The target is a DUF7018 domain-containing protein from Bacillus.

Target sequence: MKLKLISMAIPLTLLLGGCTSTKDTTEIKASEEKTDKETGEESGETKYLEKVKVLTGDMHKAMEKVGDVLKKDPTLYEVQEEFDEAIMGLRKVAKSFKELDPNSEYTLPQKKIVRAMDEFELATTKLLLGMDDTTGYTFKDGINQYKQANELYIKAGYQILDVRDGKELGTTQKEKE

Starting minibinder sequence: MKKREDSSDPETNKKFKDRSREARKILLIFKIFYIRQSAIFDGEELDEEALREAIEELEELSQ

All structures and binding effects here were computed, so however reasonable they seem, they remain predictions.

## Mutant 1: Phe16

We began by changing the binder's phenylalanine 16 to tryptophan. Phe16, in its first helix, rested against Thr75 in a target loop.

Predicted affinity was essentially unchanged, and the starting design remained the incumbent, our best so far. The larger ring also reached target Tyr77, but that extra contact apparently added little.

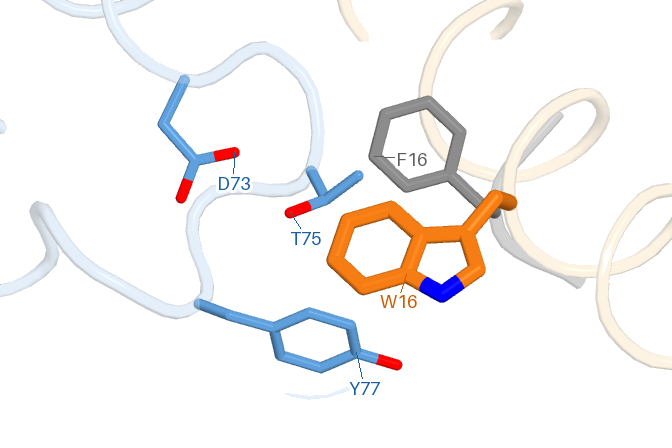
Phenylalanine 16 to tryptophan beside target Thr75 and Tyr77, with the old side chain gray, the new one orange and target residues blue. The close-ups each come from a single predicted structure, whose polar contacts are dashed; the description keeps to bonds found in a majority of the models.

## Mutant 2: Glu5 and Tyr34

Next came glutamate 5 to leucine and tyrosine 34 to histidine. The binder's Glu5 sat in a loop with no lasting target contact, while Tyr34, in the first helix, leaned on target His60.

The pair was predicted to stabilize the complex and became the incumbent. His34 kept the packing and added a hydrogen bond to His60, and binder Leu46 picked up contact with target Glu177. Since Leu5 stayed off the target, the histidine is the likelier cause, though neither mutation was tested alone.

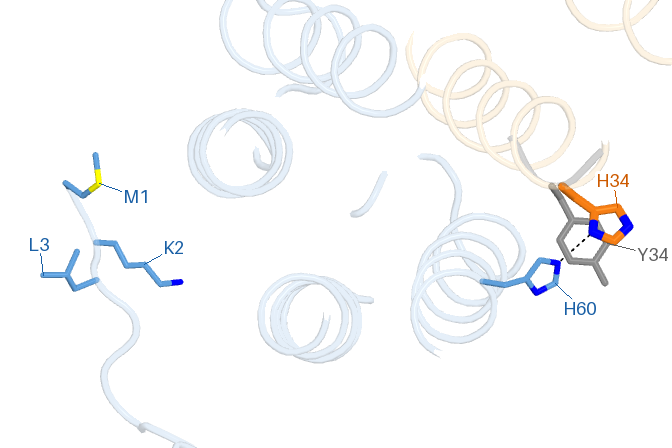
Tyrosine 34 to histidine, with target His60.

## Mutant 3: Leu46

In the loop between the binder's helices, we changed leucine 46 to tryptophan. The leucine lay against target Lys176 and Glu177.

Predicted affinity was far lower, and the mutant was dropped. It could not be placed reliably on the target, leaving no contacts to interpret. Perhaps the bulky indole did not fit where leucine had.

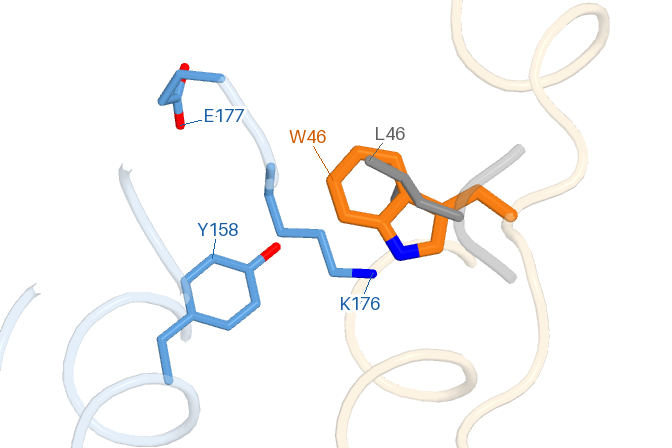
Leucine 46 to tryptophan, near target Tyr158, Lys176 and Glu177.

## Mutant 4: Ser20 and Leu51

This mutant combined serine 20 to tryptophan with leucine 51 to aspartate. Ser20, in the binder's first helix, touched target Pro74; Leu51, in the second, touched target Glu177.

Together they were predicted to destabilize the complex, so the incumbent stood. Trp20 reached only the same proline, while Asp51 lost touch with the target. Either bulk at 20 or a negative charge near Glu177 could have been responsible.

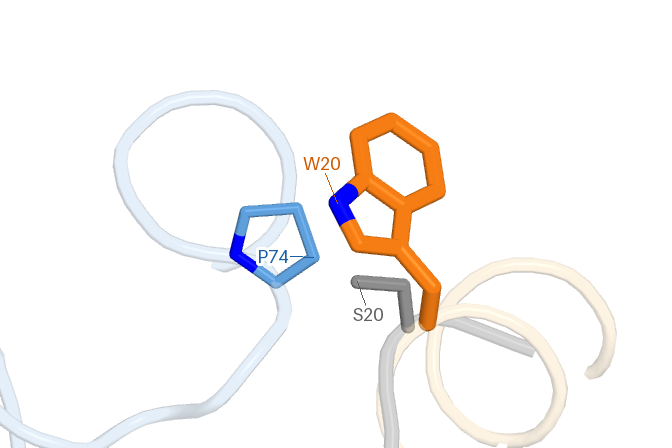
Serine 20 to tryptophan, against target Pro74.

## Mutant 5: Glu22 and Ala23

Here we changed glutamate 22 to arginine and alanine 23 to isoleucine, both in the binder's first helix. Glu22 contacted target Thr134, Phe139, Lys140 and Ile143, and Ala23 sat against Leu70 and Pro74.

Predicted affinity hardly moved, and we kept the incumbent. The binder shifted: Arg22 hydrogen-bonded to the target backbone at Gly130, Met131 and Asp133, and Ile23 added contact with Met131. Binder residues Ser20 and Lys25 lost their contacts, so gains and losses may have cancelled.

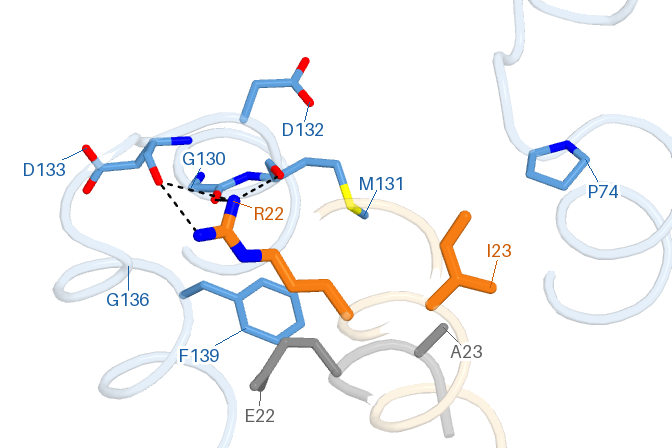
Glutamate 22 to arginine and alanine 23 to isoleucine, with target Pro74, Gly130, Met131, Asp133 and Phe139.

## Mutant 6: Leu46 and Glu48

We then tried leucine 46 to aspartate with glutamate 48 to glycine. Leu46 lay against target Lys176 and Glu177, while Glu48, in the binder's second helix, only grazed Lys176.

The result was lower predicted affinity, and neither mutation was kept. Both positions lost contact, and the salt bridge from binder Arg36 to target Glu177 disappeared. Aspartate may have been repelled by that glutamate, and glycine may have loosened the helix.

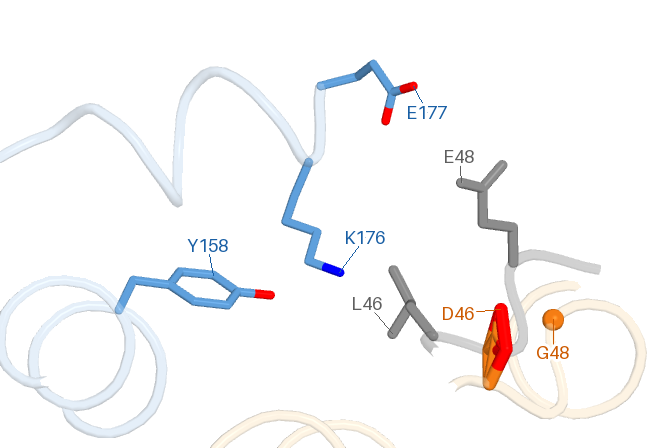
Leucine 46 to aspartate and glutamate 48 to glycine, near target Lys176 and Glu177.

## Mutant 7: Arg19, Ser20 and Lys25

The binder's first helix now received arginine 19 to alanine, serine 20 to phenylalanine and lysine 25 to proline. Arg19 had touched target Thr75 and Thr135, hydrogen-bonded to Tyr77 and formed a salt bridge with Asp133. Ser20 had touched Pro74, and Lys25 had touched Ile143.

This combination was predicted to destabilize the complex and was set aside. In a shifted pose, Ala19 reached only Pro74 and Thr75, Phe20 stayed against Pro74, and Pro25 made no lasting contact. Proline tends to disrupt helices, but the lost polar bonds or the bulk at 20 could also have mattered.

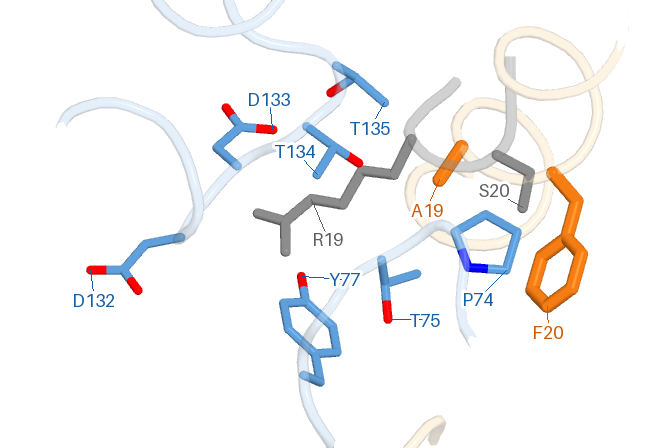
Arginine 19 to alanine and serine 20 to phenylalanine, with target Pro74, Thr75, Tyr77 and Asp133.

## Mutant 8: Ala23

The next mutation was alanine 23 to aspartate, where the binder's methyl group nestled against target Leu70 and Pro74.

Predicted affinity came out much lower, and the incumbent held. No dependable binding arrangement emerged. Since the larger isoleucine had been tolerated in mutant 5, the likely problem was burying a charge against nonpolar side chains.

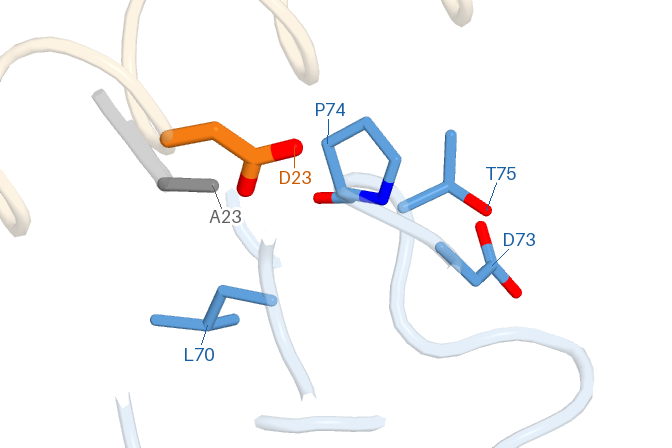
Alanine 23 to aspartate, laid onto the incumbent's pose near target Leu70, Asp73 and Pro74.

## Mutant 9: Phe30

Farther along the same binder helix, we changed phenylalanine 30 to asparagine. The ring had contacted target His60, Met63 and Glu64.

This mutation was predicted to stabilize the complex, giving us a new incumbent. Asn30 still touched Met63 and hydrogen-bonded both to its backbone and to the target's Tyr146. Binder Phe33 also gained contact with target Met59. A small amide probably suited this site because it could satisfy polar groups that a phenyl ring could not.

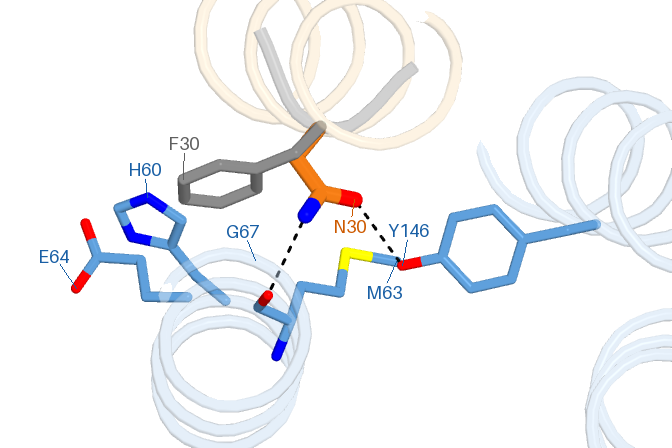
Phenylalanine 30 to asparagine, among target His60, Met63, Glu64 and Tyr146.

## Mutant 10: Lys15, Leu46 and Leu58

This mutant carried lysine 15 to phenylalanine, leucine 46 to phenylalanine and leucine 58 to glutamate. On the target, Lys15 touched Thr134, Leu46 touched Lys176 and Glu177, and Leu58, from the binder's second helix, touched Lys147.

With these mutations, predicted affinity was lower, and we discarded them. Phe15 kept its contact and Glu58 formed a salt bridge with Lys147, but Phe46 merely brushed target Tyr158 and Lys176. Position 46 is a reasonable suspect, given the earlier replacements there, although it was not isolated here.

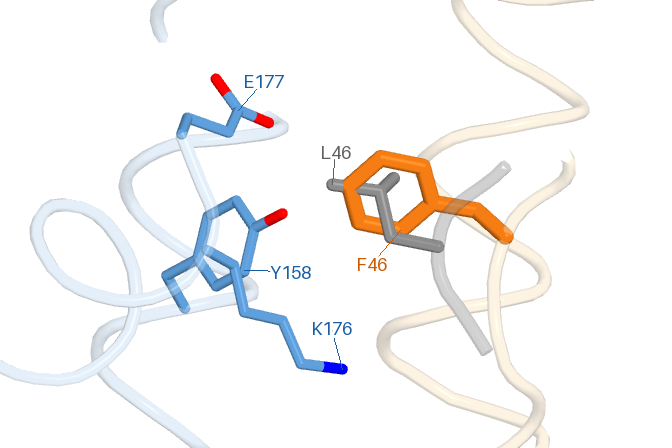
Leucine 46 to phenylalanine, near target Tyr158, Lys176 and Glu177.

## Mutant 11: Asp42

In the binder's connecting loop, we changed aspartate 42 to asparagine. The aspartate only skimmed target Lys53.

Predicted affinity stayed about level, as did the contacts, and the incumbent remained. Asn42 skimmed the same lysine, suggesting that the charge at this peripheral position contributed little.

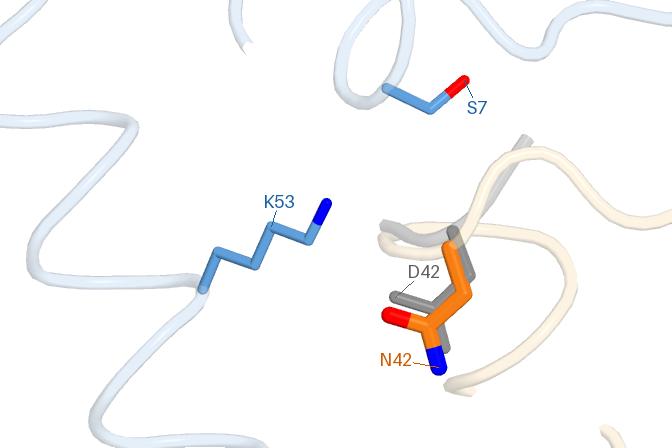
Aspartate 42 to asparagine, near target Lys53.

## Mutant 12: Lys15, Phe16 and Asp42

We next combined lysine 15 to alanine, phenylalanine 16 to asparagine and aspartate 42 to glutamate. Lys15 touched target Thr134, Phe16 touched Thr75 and Tyr77, and Asp42 lay just within reach of Lys53.

The complex was predicted to be about as stable as before, so nothing was carried forward. Ala15 and Glu42 made no lasting contact, and Asn16 retained only Thr75. These edge contacts seemed dispensable.

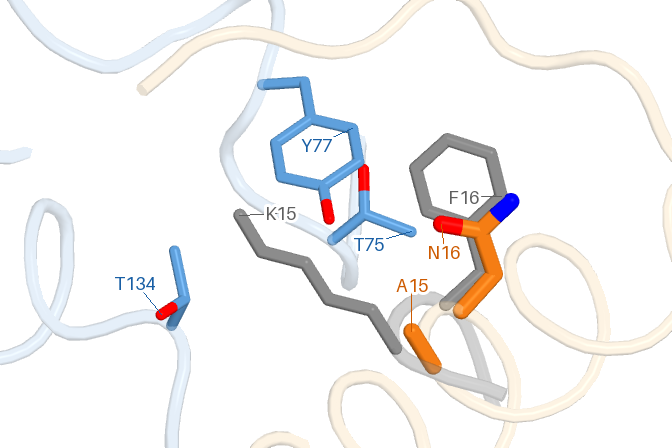
Phenylalanine 16 to asparagine and lysine 15 to alanine, with target Thr75, Tyr77 and Thr134.

## Mutant 13: Ser20, Ala23 and Arg36

Here the mutations were serine 20 to alanine, alanine 23 to serine and arginine 36 to glutamine, all in the binder's first helix. Ser20 touched target Pro74, Ala23 touched Leu70 and Pro74, and Arg36 lay against Ile154 while pairing with Glu177.

There was no appreciable change in predicted affinity, and the incumbent stayed. All the new residues retained that packing. Ser23 added a hydrogen bond to the Pro74 backbone, while Gln36 gave up the salt bridge, so one may have offset the other.

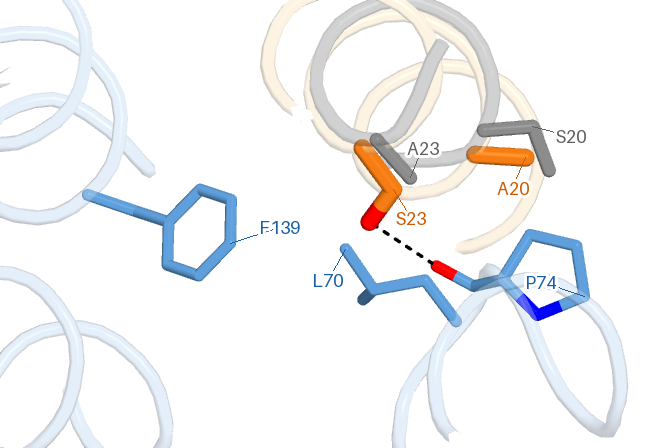
Alanine 23 to serine and serine 20 to alanine, with target Leu70, Pro74 and Phe139.

## Mutant 14: Arg36 and Ile40

We then paired arginine 36 to methionine with isoleucine 40 to valine. Arg36 contacted target Ile154 and Glu177, and Ile40, near the end of the same binder helix, fitted against Ile154, Gly157, Tyr158 and Leu161.

These were predicted to destabilize the complex severely and were not kept. The binder moved, Met36 touched Ile154 and Tyr158 with no salt bridge, and Val40 lost Ile154. Mutant 13 had tolerated losing that salt bridge, which casts suspicion on the shorter valine, though methionine may share the blame.

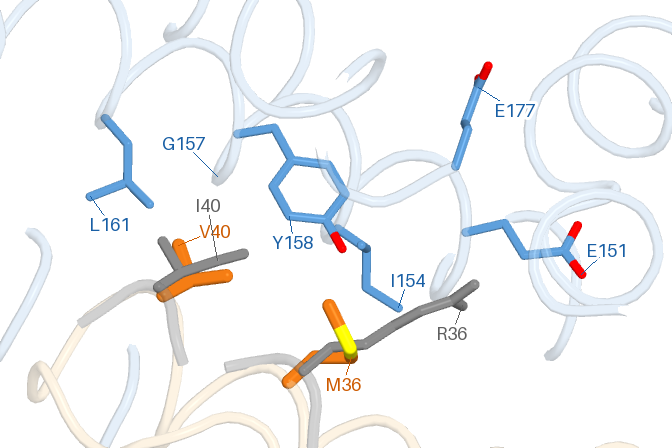
Isoleucine 40 to valine and arginine 36 to methionine, with target Ile154, Gly157, Tyr158, Leu161 and Glu177.

## Mutant 15: Arg19, Ala23 and Glu44

This mutant brought together arginine 19 to leucine, alanine 23 to threonine and glutamate 44 to valine. Arg19 by now touched target Thr75, Met131 and Phe139 and hydrogen-bonded to the backbone of Thr75 and Gly130. Ala23 touched Leu70 and Pro74, while Glu44, in the binder's loop, had no regular partner.

Predicted affinity was higher, and this became the incumbent. Leu19 lay against target Thr75 and Tyr77, its backbone hydrogen-bonding to Thr134, and Val44 stayed off the target. Thr23 hydrogen-bonded to the Pro74 backbone and extended its packing to Leu76 and Phe139. Offering both a hydroxyl and a methyl, threonine is a plausible source of the gain, though it was not tested alone.

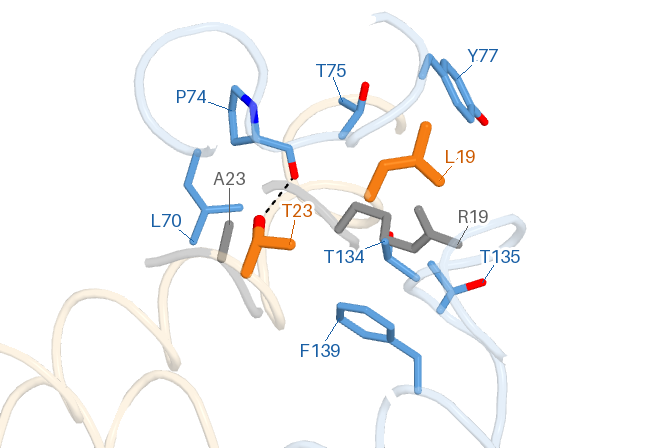
Arginine 19 to leucine and alanine 23 to threonine, with target Leu70, Pro74, Thr75, Tyr77, Thr134 and Phe139.

## Mutant 16: Met1, Leu19 and Asp42

Now we changed methionine 1 to arginine, leucine 19 to arginine and aspartate 42 to asparagine. The binder's Met1 had no lasting contact, Leu19 engaged target Thr75, Tyr77 and Thr134, and Asp42 grazed Lys53.

The mutations were predicted neither to stabilize nor to destabilize the complex appreciably, leaving the incumbent in place. Arg1 brushed Tyr77, Asn42 still grazed Lys53, and Arg19 hydrogen-bonded to the target backbone at Thr75 and Met131. Arginine's polar bonds seemed a fair exchange for leucine's contacts.

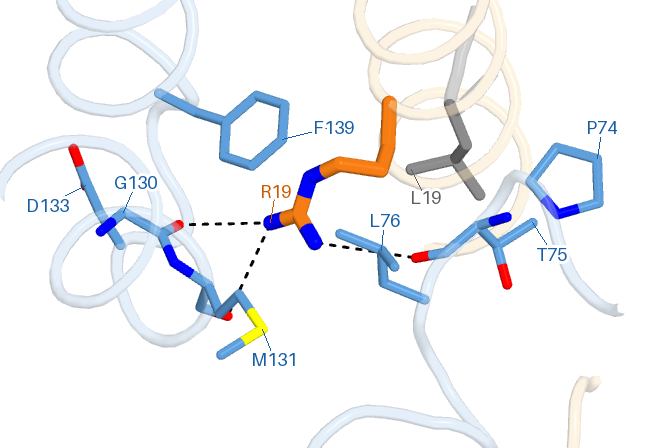
Leucine 19 to arginine, with target Thr75, Gly130, Met131 and Asp133.

## Mutant 17: Leu19 and Ser20

Leucine 19 to arginine was also tried with serine 20 to alanine. Leu19 engaged target Thr75, Tyr77 and Thr134, and Ser20 touched Pro74.

Again predicted affinity was about the same, and the incumbent was retained. Arg19 touched Thr75 and Thr134 and hydrogen-bonded to the backbone of target Asp132, while Ala20 only just reached Pro74. Restoring arginine had twice made little difference, suggesting that leucine was not the main source of mutant 15's gain.

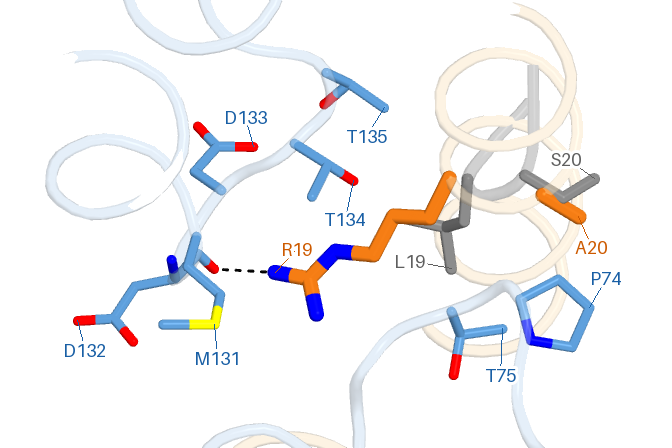
Leucine 19 to arginine and serine 20 to alanine, with target Pro74, Thr75, Asp132 and Thr134.

## What the predictions favor

The best design was mutant 15, with a confidently modelled interface and a predicted affinity far higher than the starting design's. It carried Leu5 and His34 from mutant 2, Asn30 from mutant 9, and its own Leu19, Thr23 and Val44.

Final sequence: MKKRLDSSDPETNKKFKDLSRETRKILLINKIFHIRQSAIFDGVELDEEALREAIEELEELSQ

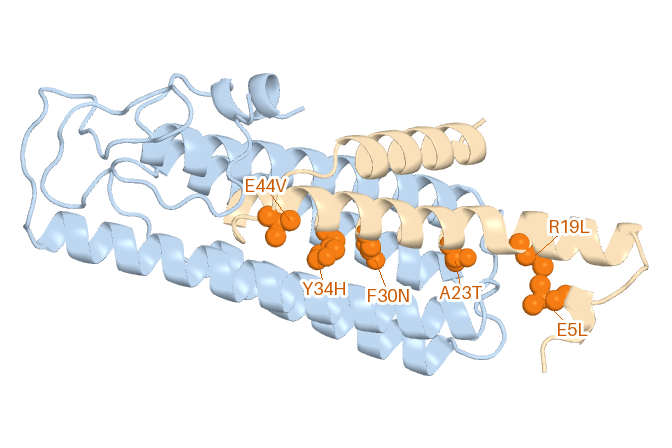
The final complex, with the target pale blue, the binder pale orange and side chains that differ from the start as orange spheres.

The predictions favor a long binder helix with nonpolar packing along its face. Binder Ile26 met target Leu70 and Ile143, Ile29 met Tyr146, Phe33 met Met59, Met63, Tyr153 and Ile154, and Phe41 met Val52 and Ile160, though none of these was varied. Ile40 against target Ile154, Tyr158 and Leu161, and Leu46 beside Glu177, appear worth preserving.

Within that face, the predictions favor compact, uncharged side chains that can hydrogen-bond: asparagine at 30 for target Tyr146, threonine at 23 for the Pro74 backbone, and histidine at 34 for His60. Only the asparagine's benefit was isolated. Binder positions 15, 16 and 42 looked permissive, and 19 accepted either leucine or arginine.

The clearest things to avoid are aspartate at 23 and tryptophan at 46. On the weaker evidence of combined mutations, the predictions also disfavor aromatics at 20, proline at 25, acidic residues at 46 or 51, phenylalanine at 46, and valine at 40 paired with methionine at 36.